# Antibody variants against an anti-sigma factor antagonist

The target is an anti-sigma factor antagonist from Bacillota.

Target sequence: MQMNMTSFLQDKRLTIALKGEIDHHSAKDTMRIIGNKIDIYLPMVCVLDFRDVTFMDSSGIAIVIHAIRRMRELRGVVRVENVPPQPMKVLKASGMERIVVIEERSMAHEV

Starting antibody Fv, numbered sequentially along each chain: VH: QVQLQQSGPRLVRPSQTLSLTCAISGDSVTSTGISWNWIRQSPSRGLEWLGYTSYSRRWYNDYAVSVKSRITVNPDTSRNQFTLQLNSVTPEDTALYYCARAGDYWFFDYWGQGTLVTVSS VL: QSALTQPASVSGSPGQSITISCTGTSSDIGAIDLISWYQQHPDKAPKVLLYYHDIRPSGVSSRFSGSKSGNTASLTISGLQAEDQADYHCSSPDEDDSMVFGGGTKLTVL

The predicted pose of the binder on its target:
């Protein structure tokens, strides 16, 4: 399954929802598109929404680093949200928790 | 500790196949997010990436356009190594050949010692 | 075939700082974050100094640092030492996910 992206801007909060697989075939184009959206919308918060990410290898770490670097130029912040277990393992093993807020995918409808 | 050890002939005649092997220790040829690369260096061309093999739930290969018609890079999981085959060599293929691991696919963090291959009659 | 341009040579005296540039085309804007830098002494394999343009692997001296501006990545070596005399290469993926090297920069320590 190829990587798909949708984005939504509300009140200087840009949410970029990632869907599918993150590997070296998809990572570079994903970085380019995310960078372009940040440059167009100039948000204060960029959310990378991982809810529908089905697989990630470490080639995808460049995506998170790229977003952090572009948002630093705007004096903004990045958040990585709704992270499933498998991508969470990759993010933690790469030390991303030291430089970006990472939140696990919620099980909210299990009240 | 990752180490890459190269082996293969140093002299190859024109029109023959150049074959090199890179043995991996301290890592696995099947490690995800890693690619296993061949790079060569000559005075006229500098460092030139040739191609890779990589495992990410399946095997991937890609090759530089300049050699794509003549090159194969194959993993060998049972021996934890990967090989270069370059067919139909000419003297322009004379170079110092390196194998290299690319971390996160994007940077070459470990290199073999290099094998100087001469293509001549 | 290289889309990465480096100066052919730079020089400096011990104790000084020097900077080596690596410039891509405008189509490589996203790839600047993927620039990596390598040091190569004579008759030795290259050794990674920086990746993701400014991250140092463990064991690499803090005298090596990276920066970027536009389509240019820069390697800075501070407190120049005799053993820094070497060739320096930048590398980045191109638009077809092939890896590309710059032409290399010979650093001479005077």
């Amino acid at each position: 399954m190829q990587m798909n992206m949708t984005s939504f801007l509300q009140d200087k909060r840009l949410t970029i929802a990632l869907k599918g697989e993150i590997d070296h075939h998809s990572a570079k184009d994903t970085m380019r598109i995310i960078g372009n959206k940040i440059d167009i919308y100039l948000p204060m918060v960029c959310v990378l929404d991982f809810r529908d990410v089905t697989f990630m290898d470490s080639s995808g770490i460049a995506i998170v680093i790229h977003a952090i670097r572009r948002m630093r130029e705007l004096r903004g912040v990045v958040r990585v949200e709704n992270v499933p277990p498998q991508p969470m393992k990759v993010l933690k093993a790469s030390g991303m928790e030291r430089i970006v807020v990472i939140e696990e995918r919620s099980m909210a409808h299990e009240v | 500790q990752v180490q890459l050890q190269q082996s293969g002939p140093r002299l190859v005649r024109p029109s023959q196949t150049l074959s090199l092997t890179c043995a991996i220790s301290g890592d696995s040829v099947t490690s995800t997010g890693i690619s296993w690369n061949w790079i060569r260096q000559s005075p006229s061309r500098g460092l030139e990436w040739l191609g890779y093999t990589s495992y990410s739930r399946r095997w991937y290969n890609d090759y530089a356009v300049s050699v794509k018609s003549r090159i194969t890079v194959n993993p060998d999981t049972s021996r934890n190594q990967f090989t270069l085959q370059l067919n139909s060599v000419t003297p322009e293929d004379t170079a110092l050949y390196y194998c290299a691991r690319a971390g996160d696919y994007w940077f070459f963090d470990y290199w073999g010692q290099g094998t100087l291959v001469t293509v001549s009659s | 075939q290289s889309a990465l341009t480096q100066p052919a040579s730079v020089s400096g005296s011990p104790g000084q700082s020097i900077t080596i540039s690596c410039t891509g085309t405008s189509s490589d804007i996203g790839a600047i974050d993927l620039i990596s830098w390598y040091q190569q002494h004579p008759d030795k394999a290259p050794k990674v100094l920086l990746y993701y343009h400014d991250i140092r692997p463990s064991g690499v001296s803090s005298r090596f640092s990276g920066s970027k501006s536009g389509n240019t990545a820069s390697l800075t070596i501070s407190g120049l030492q005799a053993e820094d005399q070497a060739d320096y290469h930048c590398s980045s993926p191109d638009e077809d996910d092939s890896m590309v090297f710059g032409g290399g920069t010979k650093l001479t320590v005077l």

All structures and binding effects described here are computed predictions, not laboratory measurements.

## CDR-H1 and CDR-H2

What does VH G33→P do in CDR-H1?

Computed binding goes down sharply. The glycine only brushes target D57 and S58, yet with proline the model cannot place the antibody reliably. Proline restricts the backbone and removes its amide hydrogen, so the loop may need a shape that glycine allows. The starting design is kept.

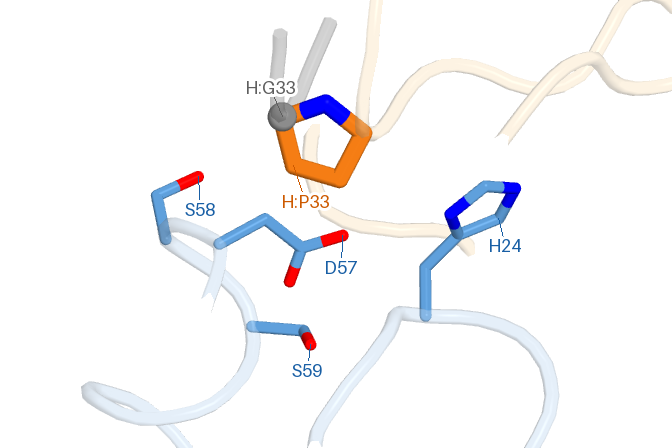
VH G33→P beside target H24, D57, S58 and S59, with the old side chain in gray, the new one in orange and target residues in blue. Throughout, dashed lines are the polar contacts of just the one model drawn; a bond that most other predictions lack is treated as absent in the text.

How does VH R57→F fare in CDR-H2?

The predicted effect is strongly negative. Arginine forms a salt bridge with target E21 and rests against target F55, whereas the variant has no dependable binding geometry. Phenylalanine could in principle pack against another ring, but it cannot pair with glutamate, which suggests that the charge matters. Arginine stays.

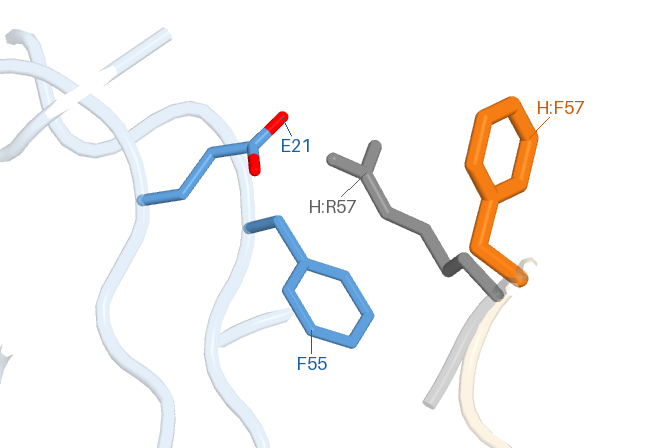
VH R57→F, laid onto the earlier design's pose, near target E21 and F55.

## CDR-L1 and CDR-H3

What follows from VL I32→Y in CDR-L1?

This variant is far more likely to bind, by the model. Isoleucine makes no lasting contact, while tyrosine lies against target K28 and M31 and hydrogen-bonds to target R32. Its longer reach and polar tip seem to suit this helix, whose long side chains offer both nonpolar surface and polar ends. Elsewhere, VH W106 gains packing against target K28, and VL D97 gains a hydrogen bond to target H25. The variant becomes the best design so far.

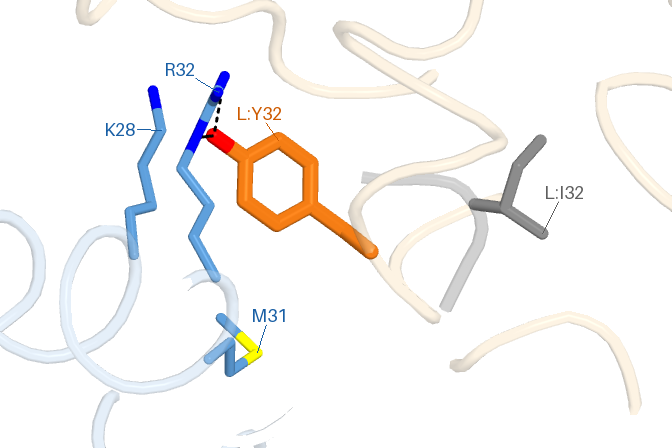
VL I32→Y with target K28, M31 and R32.

What happens when CDR-H3 carries VH Y105→R/W106→H?

The pair is computed to be highly unfavorable and is set aside. Both original rings press against target H24. VH W106 also contacts target K28 and S59, hydrogen-bonding to the serine's backbone. After the mutations, no convincing complex emerges. Lost aromatic surface and added positive charge near target K28 are plausible causes, but neither mutation can be blamed alone.

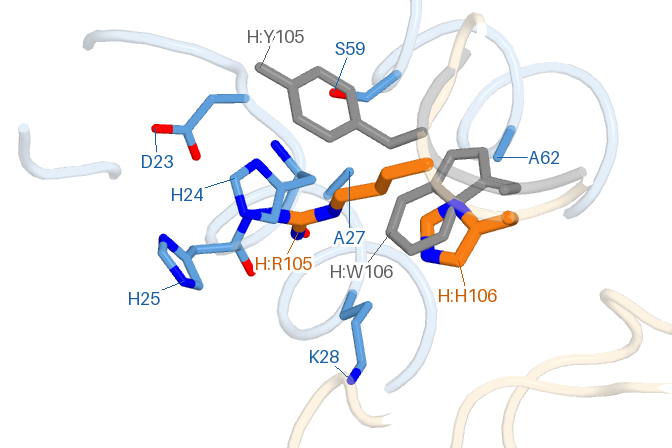
VH Y105→R/W106→H, laid onto the earlier design's pose, with target residues including H24, K28 and S59.

How does VH Y105→L compare with the best design so far?

Computed binding drops steeply. Tyrosine sits against target H24, and with leucine the antibody's placement becomes uncertain. Hydrophobicity alone appears insufficient here, and a need for a flat ring beside the histidine would fit both this variant and the preceding pair. Tyrosine is retained.

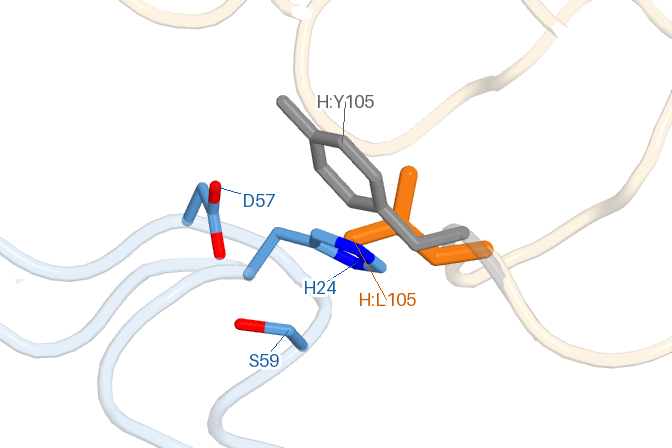
VH Y105→L near target H24, D57 and S59.

What is the effect of VL D33→K in CDR-L1?

By the model, the antibody is much less likely to bind. Aspartate hydrogen-bonds to target H66, while the lysine variant yields no trustworthy pose. Target R69 and R70 lie close by, so reversing the charge probably brings repulsion as well as removing a hydrogen-bond acceptor. The mutation is dropped.

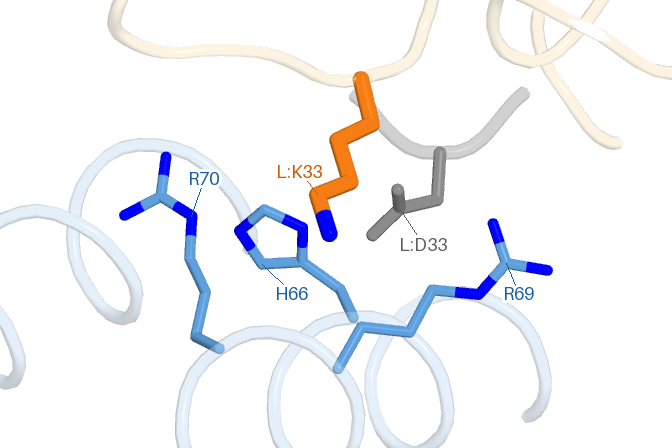
VL D33→K with target H66, R69 and R70.

## CDR-L3, CDR-L2 and CDR-H1

What does shortening an acidic side chain with VL E95→D do in CDR-L3?

Computed binding is essentially unchanged. Glutamate only grazes target K28 and R32. Aspartate forms a salt bridge with that arginine, but VL D97 loses its hydrogen bond to target H25. The gain and loss may offset each other, and the best design so far keeps its glutamate.

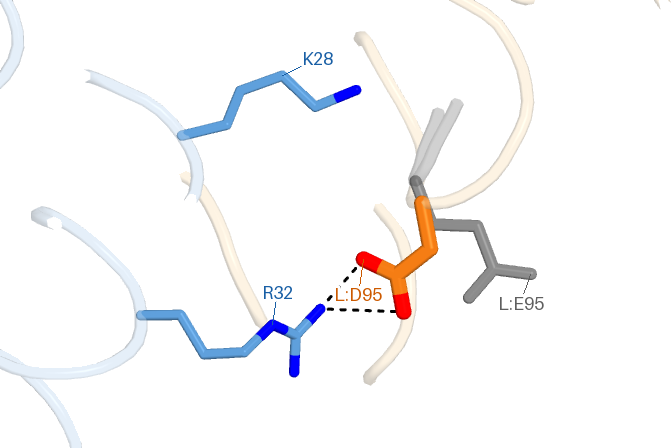
VL E95→D beside target K28 and R32.

How does VL Y52→M/D96→E, spanning CDR-L2 and CDR-L3, turn out?

Its predicted effect is large and negative, so neither mutation is kept. VL Y52 covers target A62 and I65 and hydrogen-bonds through its backbone to target R69, while VL D96 scarcely reaches target K28. The variant cannot be positioned with confidence. Flexible methionine may cover the nonpolar patch less well than a ring does, though the two mutations are not tested separately.

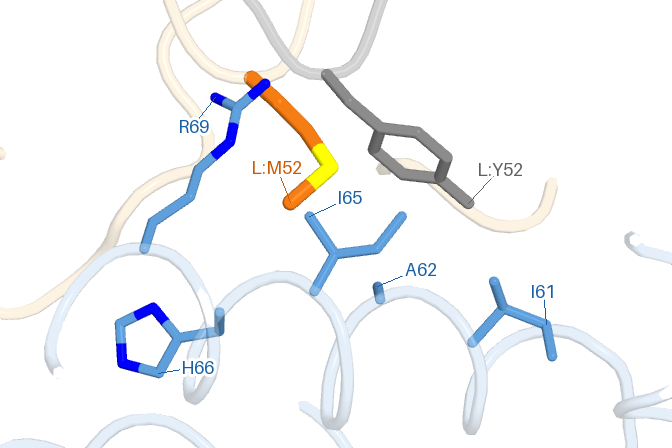
VL Y52→M with target I61, A62, I65, H66 and R69.

What comes of VL Y52→T/D54→N, both in CDR-L2?

This combination is computed to be very unfavorable and is not carried forward. Threonine is much smaller than the ring lying on target A62 and I65, and asparagine lacks the charge behind the salt bridge from VL D54 to target R69. The model offers no reliable structure for the new complex, and either loss could be responsible.

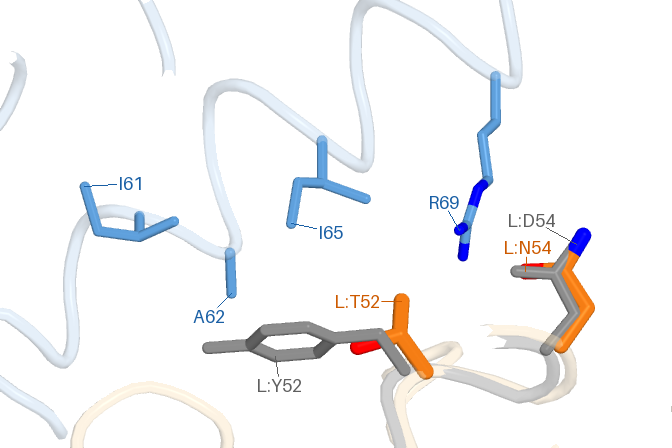
VL Y52→T/D54→N, laid onto the earlier design's pose, near target I61, A62, I65 and R69.

What does VH T32→S / VL H53→D do across CDR-H1 and CDR-L2?

Computed binding goes up. VL H53 packs against and hydrogen-bonds to target R69, and aspartate replaces these contacts with a salt bridge. Serine at VH 32 touches target D57 more lightly than threonine does. Meanwhile, VL P93 gains packing against target K28, and VL D97 loses its hydrogen bond to target H25. Better charge pairing is a reasonable explanation, but no variant isolates it. Both mutations enter the best design so far.

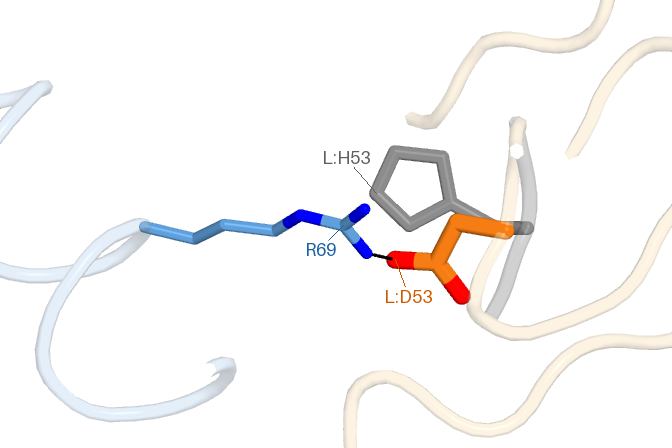
VL H53→D beside target R69.

## Acidic positions in CDR-L3 and CDR-L1

How does the design respond to VL D97→E in CDR-L3?

The predicted effect is about neutral. In the best design so far, this aspartate makes only glancing contact with target K28. Glutamate hydrogen-bonds to that lysine through its backbone, while VL P93 loses its packing there. This looks like an even exchange, and aspartate stays.

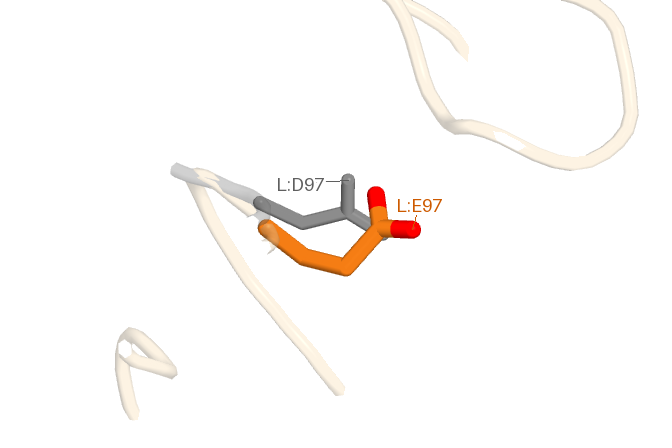
VL D97→E, with no target residue close enough to be drawn.

What does the same substitution do in CDR-L1, as VL D33→E?

The variant is about as likely to bind as before, by the model, and is not adopted. Either acid hydrogen-bonds to target H66 and packs against target H66 and R69. Elsewhere, VL L34 and D97 gain interactions with target K28, while VH Y52, Y60 and W106 give up some contacts. Taken with the lysine variant, this suggests that charge matters more than length at VL 33.

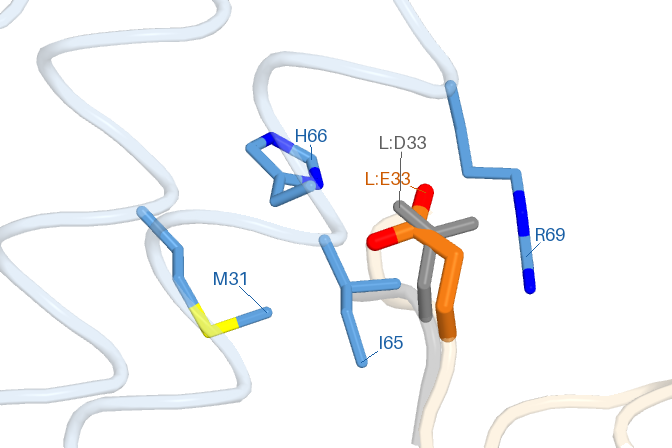
VL D33→E with target M31, I65, H66 and R69.

What is the result of VL D94→A in CDR-L3?

The mutation is computed to be favorable and joins the best design so far. Both residues hydrogen-bond to target K28 through the backbone, so that contact does not need the acidic side chain. The only other change is lost packing between VL P93 and target K28, which leaves the improvement unexplained by the contacts.

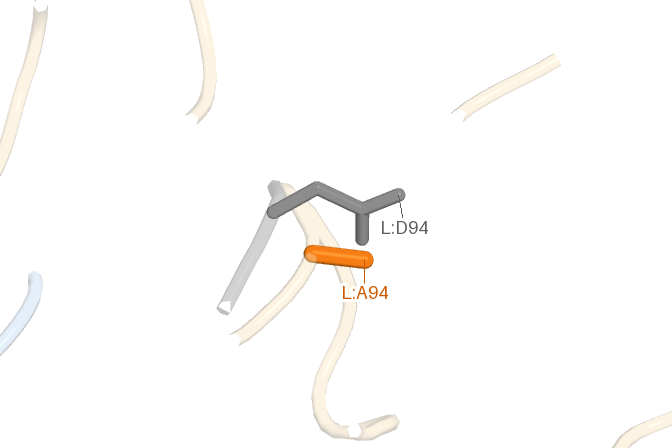
VL D94→A, with no target residue near enough to appear.

## The loops facing target R69 and S58

What happens with VL Y52→R/D53→P in CDR-L2?

Computed binding falls a long way, and the pair is discarded. The mutations remove the ring on target A62 and I65 and an acid paired with target R69, and the model finds no well-defined complex. The new arginine may repel target R69, and proline may distort the loop, but their effects cannot be separated.

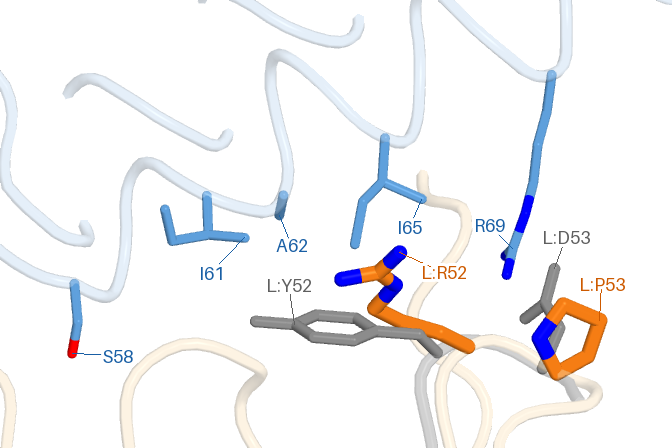
VL Y52→R/D53→P, laid onto the earlier design's pose, with target residues including A62, I65 and R69.

How does VH G33→Q fare in CDR-H1?

The predicted effect is negative, so glycine stays. Glycine only skims target D57, S58 and S59. Glutamine packs against the first two and hydrogen-bonds to target S58 through both backbone and side chain, while VH Y105 gains contacts with target D57. These added contacts do not explain the decline. Together with the larger drop for proline, it suggests that this position needs glycine's small size or backbone freedom.

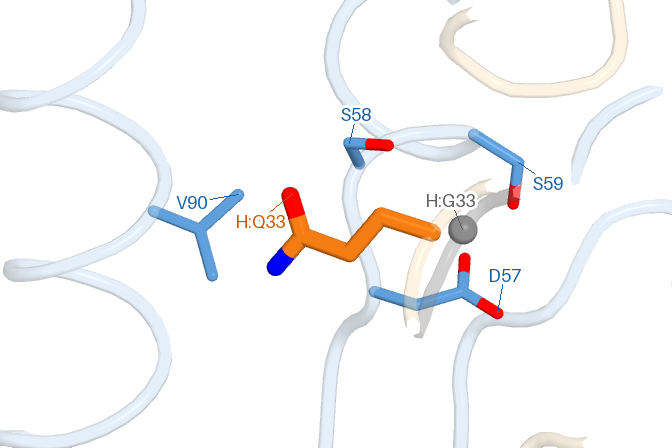
VH G33→Q near target D57, S58, S59 and V90.

## The whole interface

The best design overall carries VH T32→S and VL I32→Y/H53→D/D94→A. By the model, it is far more likely to bind than the starting antibody, and its interface is predicted with confidence.

Final sequence: VH: QVQLQQSGPRLVRPSQTLSLTCAISGDSVTSSGISWNWIRQSPSRGLEWLGYTSYSRRWYNDYAVSVKSRITVNPDTSRNQFTLQLNSVTPEDTALYYCARAGDYWFFDYWGQGTLVTVSS VL: QSALTQPASVSGSPGQSITISCTGTSSDIGAYDLISWYQQHPDKAPKVLLYYDDIRPSGVSSRFSGSKSGNTASLTISGLQAEDQADYHCSSPAEDDSMVFGGGTKLTVL

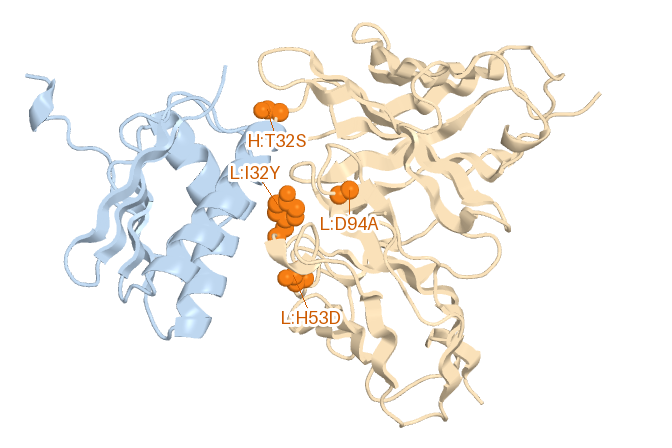
The final complex, with the target in pale blue, the antibody in pale orange and side chains that differ from the start as orange spheres.

The predictions favor aromatic side chains against the target's helices. The clearest cases are tyrosine at VL 32, on target K28, M31 and R32, and tyrosine at VH 105, on target H24. Keeping VH W106 beside target H24 and S59, and VL Y52 on target A62 and I65, also looks preferable, although those positions change only in paired mutations.

They also favor complementary charges: arginine at VH 57 opposite target E21, either acid at VL 33 beside target H66, and probably acids at VL 53 and 54 around target R69. At VL 94, where the backbone makes the contact, alanine is preferred to aspartate. The changes to avoid, according to the model, are placing a positive charge near target H66 and R69, stripping out the interface's aromatic rings, and replacing VH G33 with a rigid or larger residue.